Substitutions in a minibinder against an ISAs1 family transposase

The target was an ISAs1 family transposase from Micromonospora, or possibly one domain of it. Its site spanned strand edges, helices and connecting loops, and offered both hydrophobic and acidic surfaces to a 63-residue minibinder. All structures and binding effects here were model predictions, and experiments might show otherwise.

Target sequence: MPMLDTLDLAGAVITADALHTQREHARWLVEKKAGYVFVVKGNQKHLYRQVKALPWAKIPILDQTHDRGHGRHDIRRLQTVTCLGPLALDFPHASQALRIRRRRYNPATDRWSTITVYAITNLTAEQADPAELADWLRGHWSIEVLHHIRDTTYREDASRL

Starting binder, the initial parent sequence: MSRNERIRRFLRRHGIDAYVAQPDPEARERRRRERGITEPIYDAEDGGRLYARDHRGRVRRWR

A model of the two together, with the target as the first chain:
Amino acid sequence: MPMLDTLDLAGAVITADALHTQREHARWLVEKKAGYVFVVKGNQKHLYRQVKALPWAKIPILDQTHDRGHGRHDIRRLQTVTCLGPLALDFPHASQALRIRRRRYNPATDRWSTITVYAITNLTAEQADPAELADWLRGHWSIEVLHHIRDTTYREDASRL
Amino acid sequence: MSRNERIRRFLRRHGIDAYVAQPDPEARERRRRERGITEPIYDAEDGGRLYARDHRGRVRRWR
């Protein structure tokens, strides 16, 4: 692929939904000196099982953010763990695993809900700290929300920005 | 067009829908000095104890 050879990815960090990512993509990004942050979902059964089984209950919350807007509250709590030895993951170059618990208040129902998201990265704790990882994933999800709004009946609400 | 946007468009043409970021090592170093901890270390062989590494590489028991 001649076009791939002309684009310099070195130093960039690529976040993606794991549904569209594979081991080959991870190897390729690392060959190009790029970092990855891939969201892990249950459709990748083996990897998801490994990440979910990590000792999250013993890991402190290392980053927390609170976003407010338009009557909605989102609290995101991030935990990270270095995947060495018995915690190693069966995925190319995986160095850290992440658990993000997003608590969201729904004012229409007056209820809180919690969504747990898992991710992996080839970046070490020296190369990426919890605040960076949380920020990059927030950016990833903001892009996904914008695409969803453009394609749905919520266009009127999204037209503000 | 920014470098990150060129990378994002390239990846999308190849089936990867991605957000592209750049690390900020100076901001990371400031946070480490302010917080004093860079990573937790879980030692499964030491009874599952949790340790912390500070920005100078020193390791101590997580409190």
């Amino acid at each position: 692929m001649p076009m791939l050879d002309t684009l310099d990815l070195a130093g960039a960090v690529i976040t993606a939904d794991a549904l569209h990512t594979q081991r080959e993509h991870a190897r390729w990004l690392v060959e190009k000196k790029a970092g990855y942050v891939f969201v892990v979902k249950g459709n990748q059964k083996h990897l998801y099982r490994q990440v979910k089984a990590l000792p999250w209950a013993k890991i402190p919350i290392l980053d927390q953010t609170h976003d407010r807007g338009h009557g909605r509250h989102d609290i995101r709590r991030l935990q990270t763990v270095t995947c060495l030895g018995p915690l190693a993951l069966d995925f190319p170059h995986a160095s850290q695993a992440l658990r993000i618990r997003r608590r969201r208040y729904n004012p229409a129902t007056d209820r809180w809900s919690t969504i747990t998201v898992y991710a992996i990265t080839n970046l070490t704790a020296e190369q990426a700290d919890p605040a960076e990882l949380a920020d990059w994933l927030r950016g990833h999800w903001s892009i996904e929300v914008l695409h969803h709004i453009r394609d749905t009946t919520y266009r009127e609400d999204a037209s503000r920005l | 067009m920014s470098r990150n946007e060129r990378i994002r468009r390239f990846l999308r043409r190849h089936g990867i829908d991605a957000y592209v970021a750049q690390p900020d090592p100076e901001a990371r170093e400031r946070r480490r000095r302010e917080r004093g901890i860079t990573e937790p270390i879980y030692d499964a062989e030491d009874g599952g104890r949790l340790y912390a590494r500070d920005h100078r590489g020193r390791v101590r028991r997580w409190r």

What the binder substitutions I16→L + D24→T did was sharply reduce predicted binding. Binder I16 had rested against target H25, and the backbone of binder D24 had hydrogen-bonded to target E132. The mutant could not be placed reliably on the target, so neither substitution could be singled out.

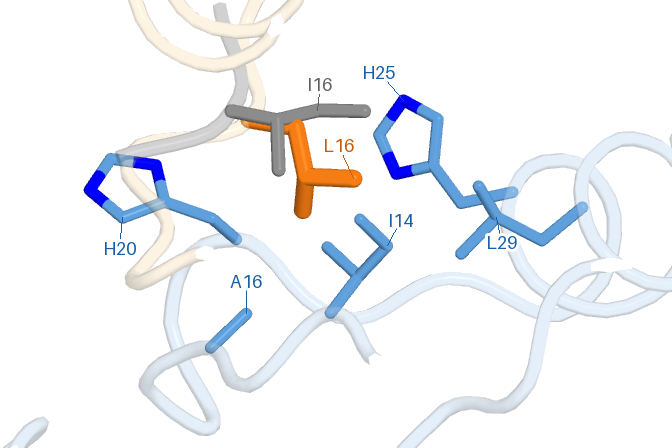
I16→L with target I14, A16, H20, H25 and L29; in close-ups, old side chains are gray, new ones orange and target residues blue. Throughout, dashed lines are the polar contacts of just the one model drawn; only those that persist from model to model count as bonds in the text.

The D24→N mutant was compared with the parent sequence, and its predicted binding was judged equivalent. Asparagine kept this loop's backbone hydrogen bond to target E132, suggesting that the negative charge was dispensable.

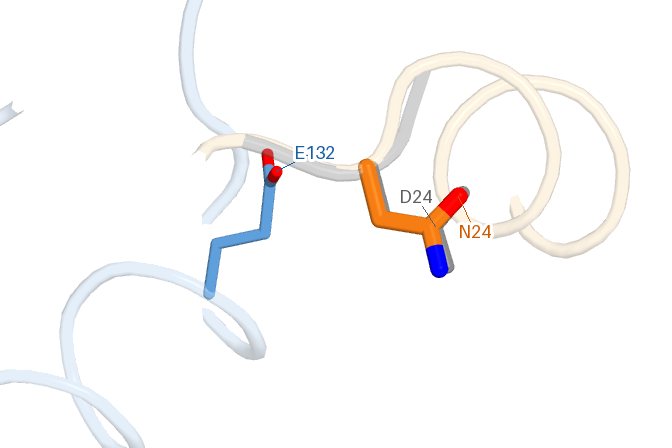
D24→N with target E132.

The modelled hold of the R13→E + Y19→D mutant was neither firmer nor looser. Binder R13 had only grazed target M3, and glutamate made no lasting contact. Y19, in the binder's first strand, had lain against target T15, W136, G139, H140 and I143. Aspartate gave up that packing but still paired with the T15 backbone, which may have mattered more than the ring.

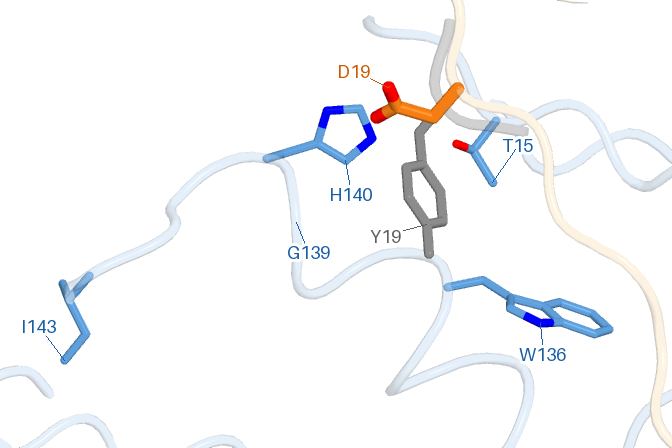
Y19→D with target T15, W136, G139, H140 and I143.

With R31→D + G47→E, predicted binding deteriorated greatly, and no reliable bound arrangement emerged. R31, in the binder's second helix, had formed a salt bridge with target D129 and touched A131, while binder G47 had brushed target K58. Aspartate may have been repelled by D129, although replacing the flexible loop glycine could also have contributed.

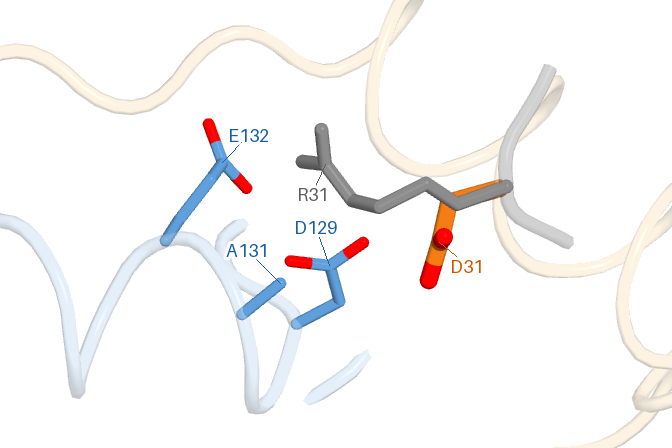
R31→D, laid onto the parent's pose, with target D129, A131 and E132.

The predicted effect of R3→Q + F10→R was that binding became neither stronger nor weaker. In the binder's first helix, position 3 lost its hydrogen bonds to the backbone of target D8 and A10. F10 had contacted target M3, L4, L7 and W28, whereas arginine retained only L7. This face of the helix appeared tolerant.

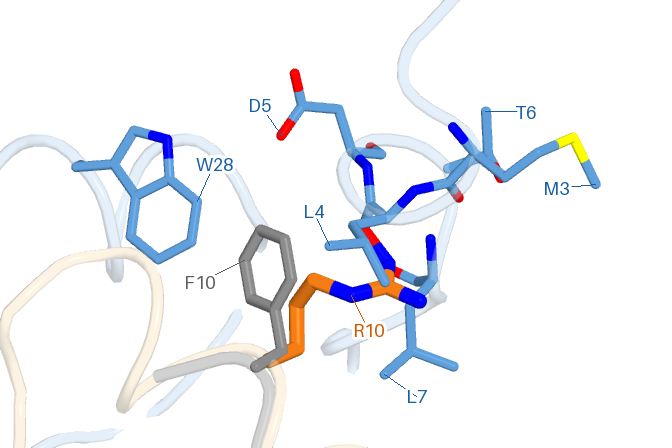
F10→R with target M3, L4, D5, T6, L7 and W28.

D17→K + Y19→T essentially left predicted binding as it was. Lysine removed a negative charge near target E144 and lay against target H20. Threonine kept the strand pairing with target T15 and traded the broad aromatic contact for packing and a hydrogen bond at H140. Gains and losses may have cancelled.

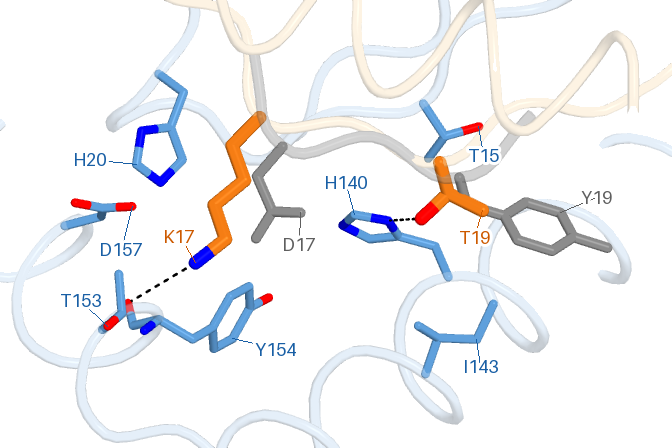
Y19→T + D17→K with target T15, H20, H140, I143, T153, Y154 and D157.

Predicted binding of the R3→I + A21→I mutant was judged equivalent to that of the parent sequence. Binder position 3 again lost its hydrogen bonds. Like alanine, I21 paired with the backbone of target V13 and touched W136, and it added side-chain contact with V13. However, binder Y19 left target W136 and binder D24 lost its bond to target E132, perhaps offsetting that gain.

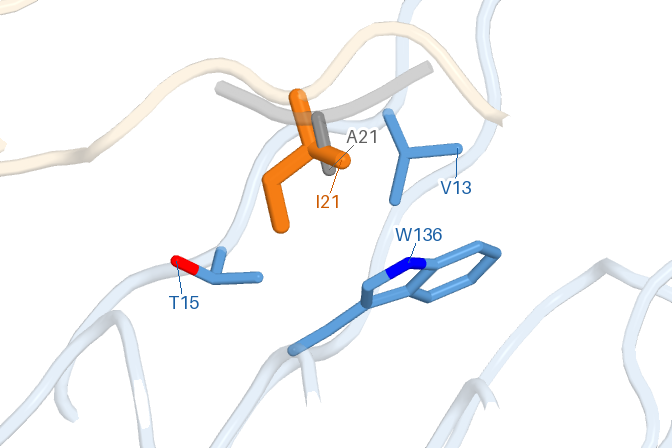
A21→I with target V13, T15 and W136.

The modelled hold of the H55→Y mutant was much firmer, and it became the parent sequence. Neither residue at this loop position made steady contact with the target. Elsewhere, binder R28, E39 and P40 gained contacts with target E126, T82 and I59, respectively, while binder R32 released target A125 and E126. The effect was presumably indirect, and the contacts did not explain its size.

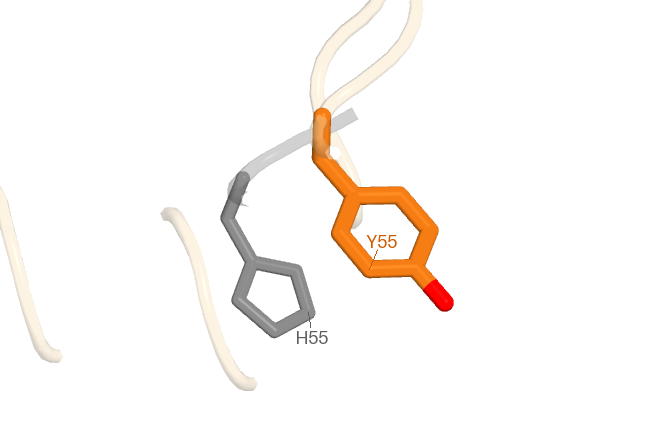
H55→Y, with no target residue close enough to be drawn.

With P40→I + D43→S, predicted binding improved, and both substitutions in the binder's second strand were carried forward. Proline had contacted target I59, L62 and V81. Isoleucine lay against I59 and P60 and preserved the backbone bond to T82. Serine only brushed target L84, where aspartate had packed, and binder R35 gained contact with target P130. Isoleucine suits strands and hydrophobic surfaces, but its contribution was not isolated.

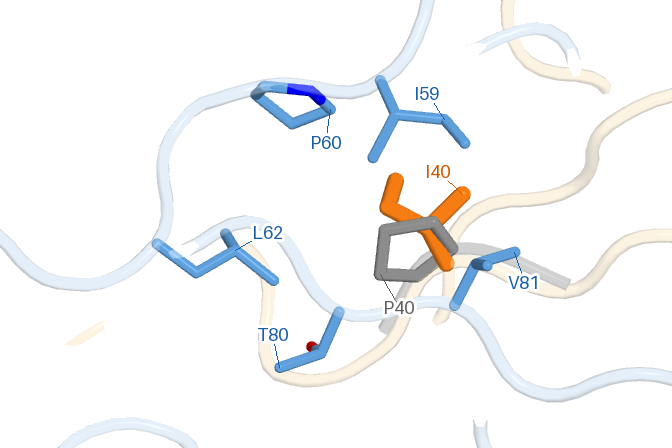
P40→I with target I59, P60, L62, T80 and V81.

The expected effect of Y19→G + D24→S was little change in binding. Glycine lost the ring's packing but hydrogen-bonded through its backbone to target T15 and H140, and serine kept the backbone bond to target E132. Both positions again appeared to act mainly through the main chain.

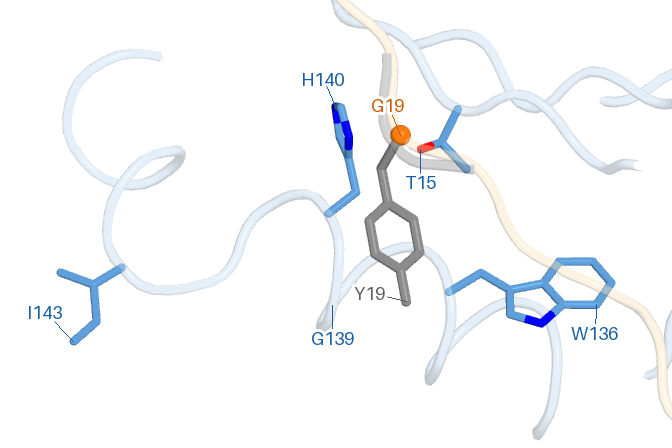
Y19→G with target T15, W136, G139, H140 and I143.

What A18→Y + R28→H did was greatly reduce predicted binding. Binder position 18 touched the target only lightly, before and after. R28 had stretched along target E126 to D129, bonding to the backbone of E126 and Q127 and forming a salt bridge with E132. The shorter, largely neutral histidine reached only D129 and E132. Binder Y19 also lost its pairing with target T15, so the bulky neighboring tyrosine may have shared responsibility.

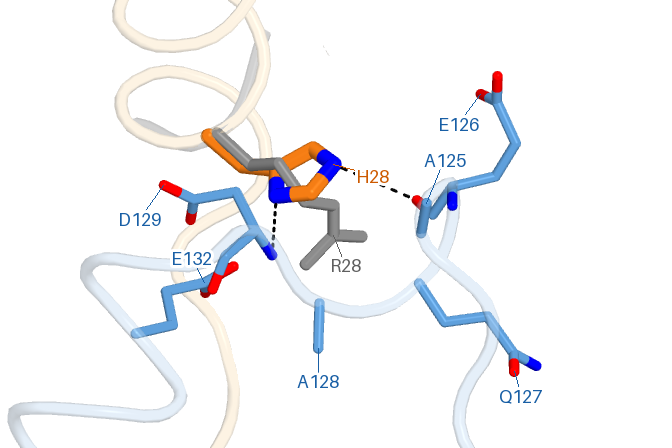
R28→H with target A125, E126, Q127, A128, D129 and E132.

The A21→S + R63→Q mutant was judged better in predicted binding and became the parent sequence. Serine kept alanine's pairing with target V13 and contact with W136, and added a hydrogen bond to W136. Binder position 63 merely grazed target K58 in both forms. The new bond was a plausible cause, though removing a positive charge near K58 could also have helped.

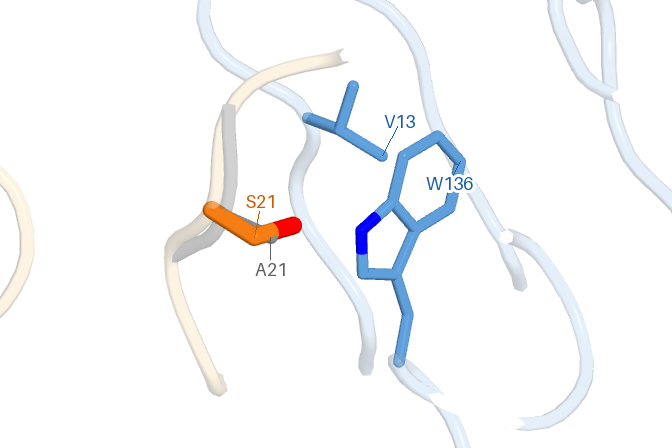
A21→S with target V13 and W136.

Against this parent sequence, the modelled hold of the Q22→T mutant was neither firmer nor looser. Both loop residues made only glancing contact around target G11 and W136, so there was probably little to lose.

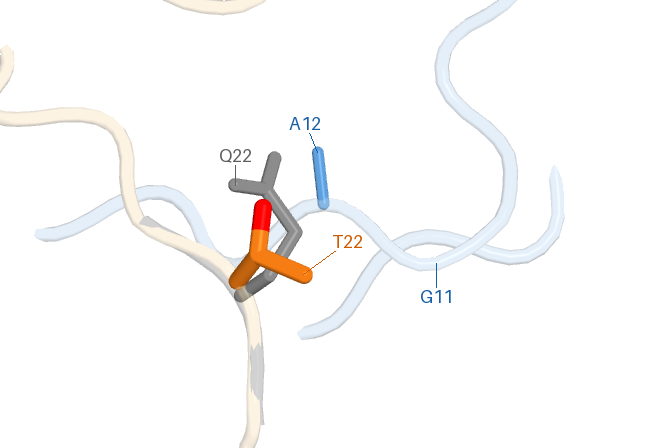
Q22→T with target G11 and A12.

With E39→P + I41→A, predicted binding deteriorated severely. Binder E39 had hydrogen-bonded to target T82 and touched A125, and binder I41 had rested on target L84. Their replacements made only faint contacts, and binder I40 left target I59. Proline and alanine both suit strands poorly, and may have unsettled the second strand.

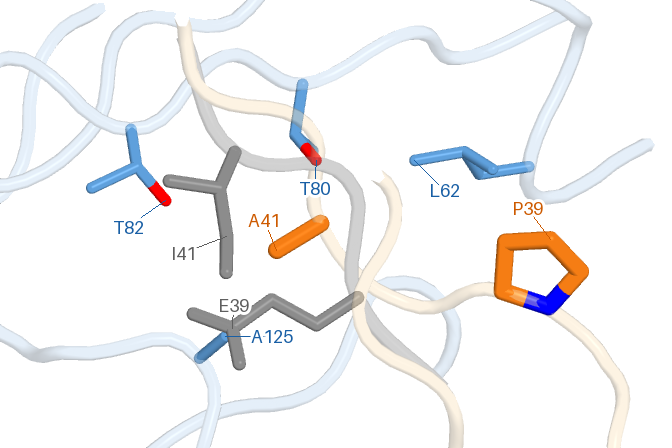
I41→A + E39→P, with the parent binder laid onto the new pose, beside target L62, T80, T82 and A125.

The predicted effect of S21→I was weaker binding. Isoleucine kept the pairing with target V13 and added packing there, but could not hydrogen-bond to W136. As in the earlier I21 mutant, binder Y19 left target W136 and binder D24 lost its bond to target E132. This single substitution suggested that a small hydroxyl suited the position better than hydrophobic bulk.

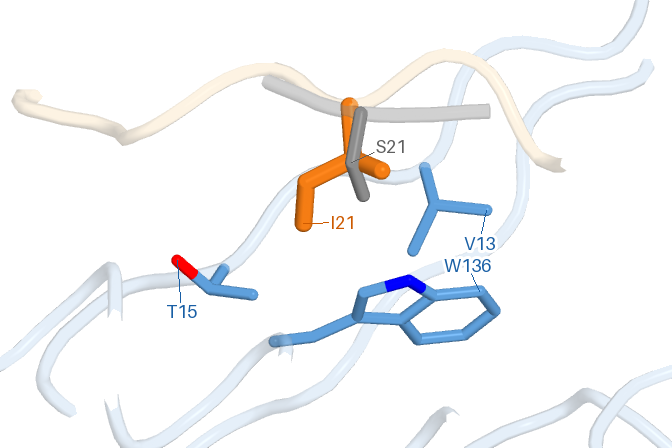
S21→I with target V13, T15 and W136.

Y42→R reduced predicted binding. The tyrosine had sat against target L54, P55 and A88 while its backbone paired with T82 and L84. Arginine instead contacted T82 and formed a salt bridge with target E126, and the binder shifted. The ion pair apparently did not compensate for the lost hydrophobic contact and strand pairing.

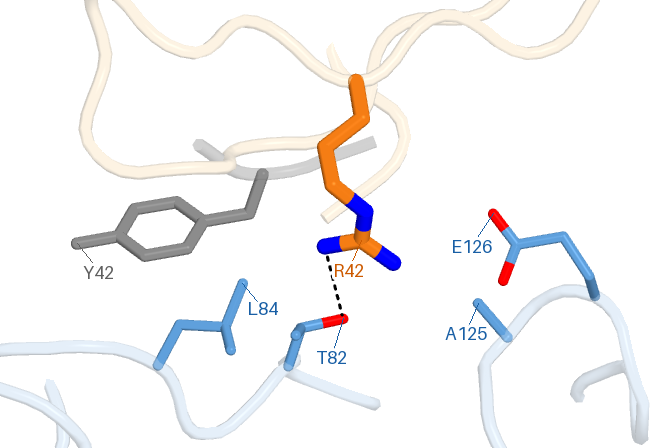
Y42→R, with the parent binder laid onto the new pose, beside target T82, L84, A125 and E126.

Predicted binding of the R35→Q mutant was judged much worse. This loop arginine had leaned on target P130, whereas glutamine made no persistent contact. The binder shifted, separating its E39 from target T82 and ending the packing of its R28 against target E126. R35 may have helped position the second strand, since its own contact seemed too modest to explain the loss.

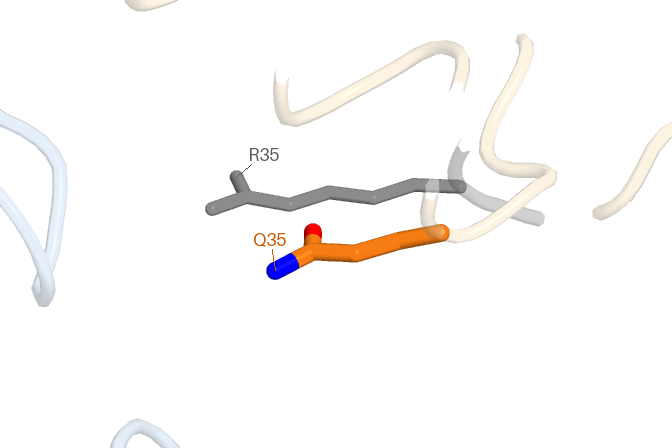
R35→Q, with the parent binder laid onto the new pose and no target residue close enough to be drawn.

The modelled hold of the I40→T + I41→P mutant was far looser. Threonine lost the contacts with target I59 and P60. Proline lay against target L62 instead of L84 and took over the backbone bond to T82 from binder position 40, suggesting that the strand had slipped out of register.

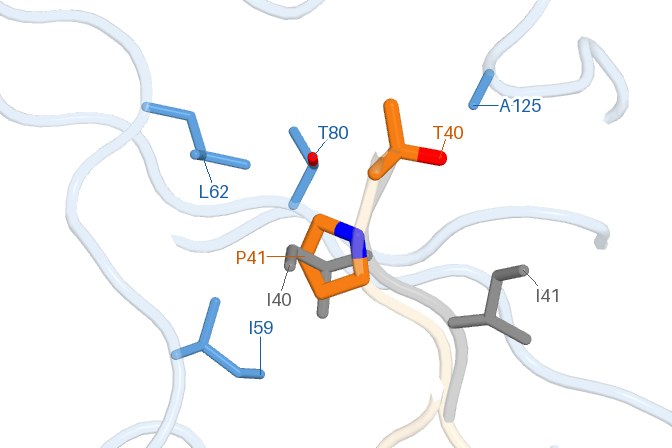
I40→T + I41→P, with the parent binder laid onto the new pose, beside target I59, L62, T80 and A125.

With L11→A + Y19→R, predicted binding deteriorated. Alanine lost the leucine's contacts with target I14 and W28, while arginine still paired with target T15 but packed only against H140. Binder F10 also left target L7 and W28, and binder S21 lost its bond to target W136. Earlier tolerance at position 19 pointed toward L11→A, but arginine had not been tested alone.

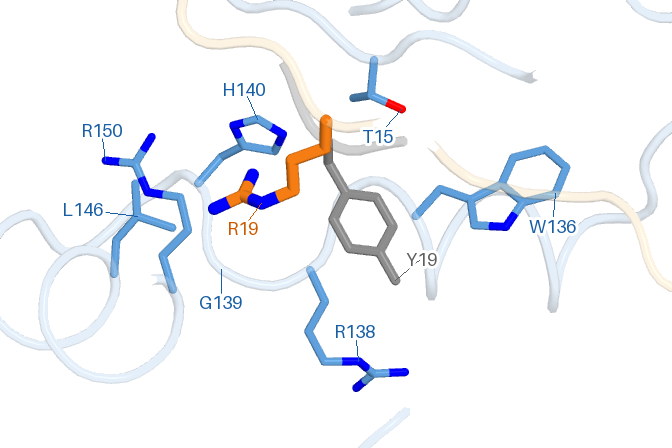
Y19→R with target T15, W136, R138, G139, H140, L146 and R150.

The best design carried A21→S + P40→I + D43→S + H55→Y + R63→Q. It had a confidently modelled interface and was predicted to bind much better than the starting binder.

Final sequence: MSRNERIRRFLRRHGIDAYVSQPDPEARERRRRERGITEIIYSAEDGGRLYARDYRGRVRRWQ

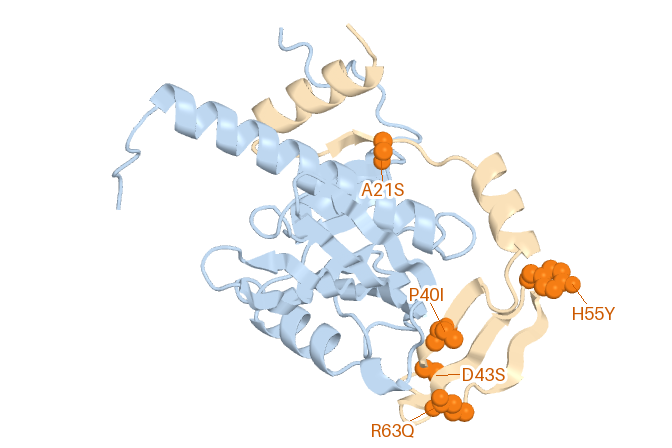
The final complex, with the target pale blue, the binder pale orange and side chains that differ from the start as orange spheres.

Overall, the predictions favored a binder that paired with the target backbone along V13 to T15 and along T82 to L84. In the binder's first strand, position 19 accepted several side chains, while position 21 favored a small hydroxyl beside target W136. The second strand fared best with E39 at target T82, and with hydrophobic I40, I41 and Y42 covering target I59 and P60, L84, and L54, P55 and A88, respectively.

The predictions also favored long, positive side chains at binder positions 28 and 31, facing target E132 and D129, and a large hydrophobic residue at 11 against target I14 and W28, although these inferences rested on paired substitutions. Binder R35 and Y55 were each supported by a single substitution, despite little or no direct contact. Changes to avoid included isoleucine at binder position 21, arginine at 42, glutamine at 35 and, probably, an acid at 31 or proline at 39 or 41.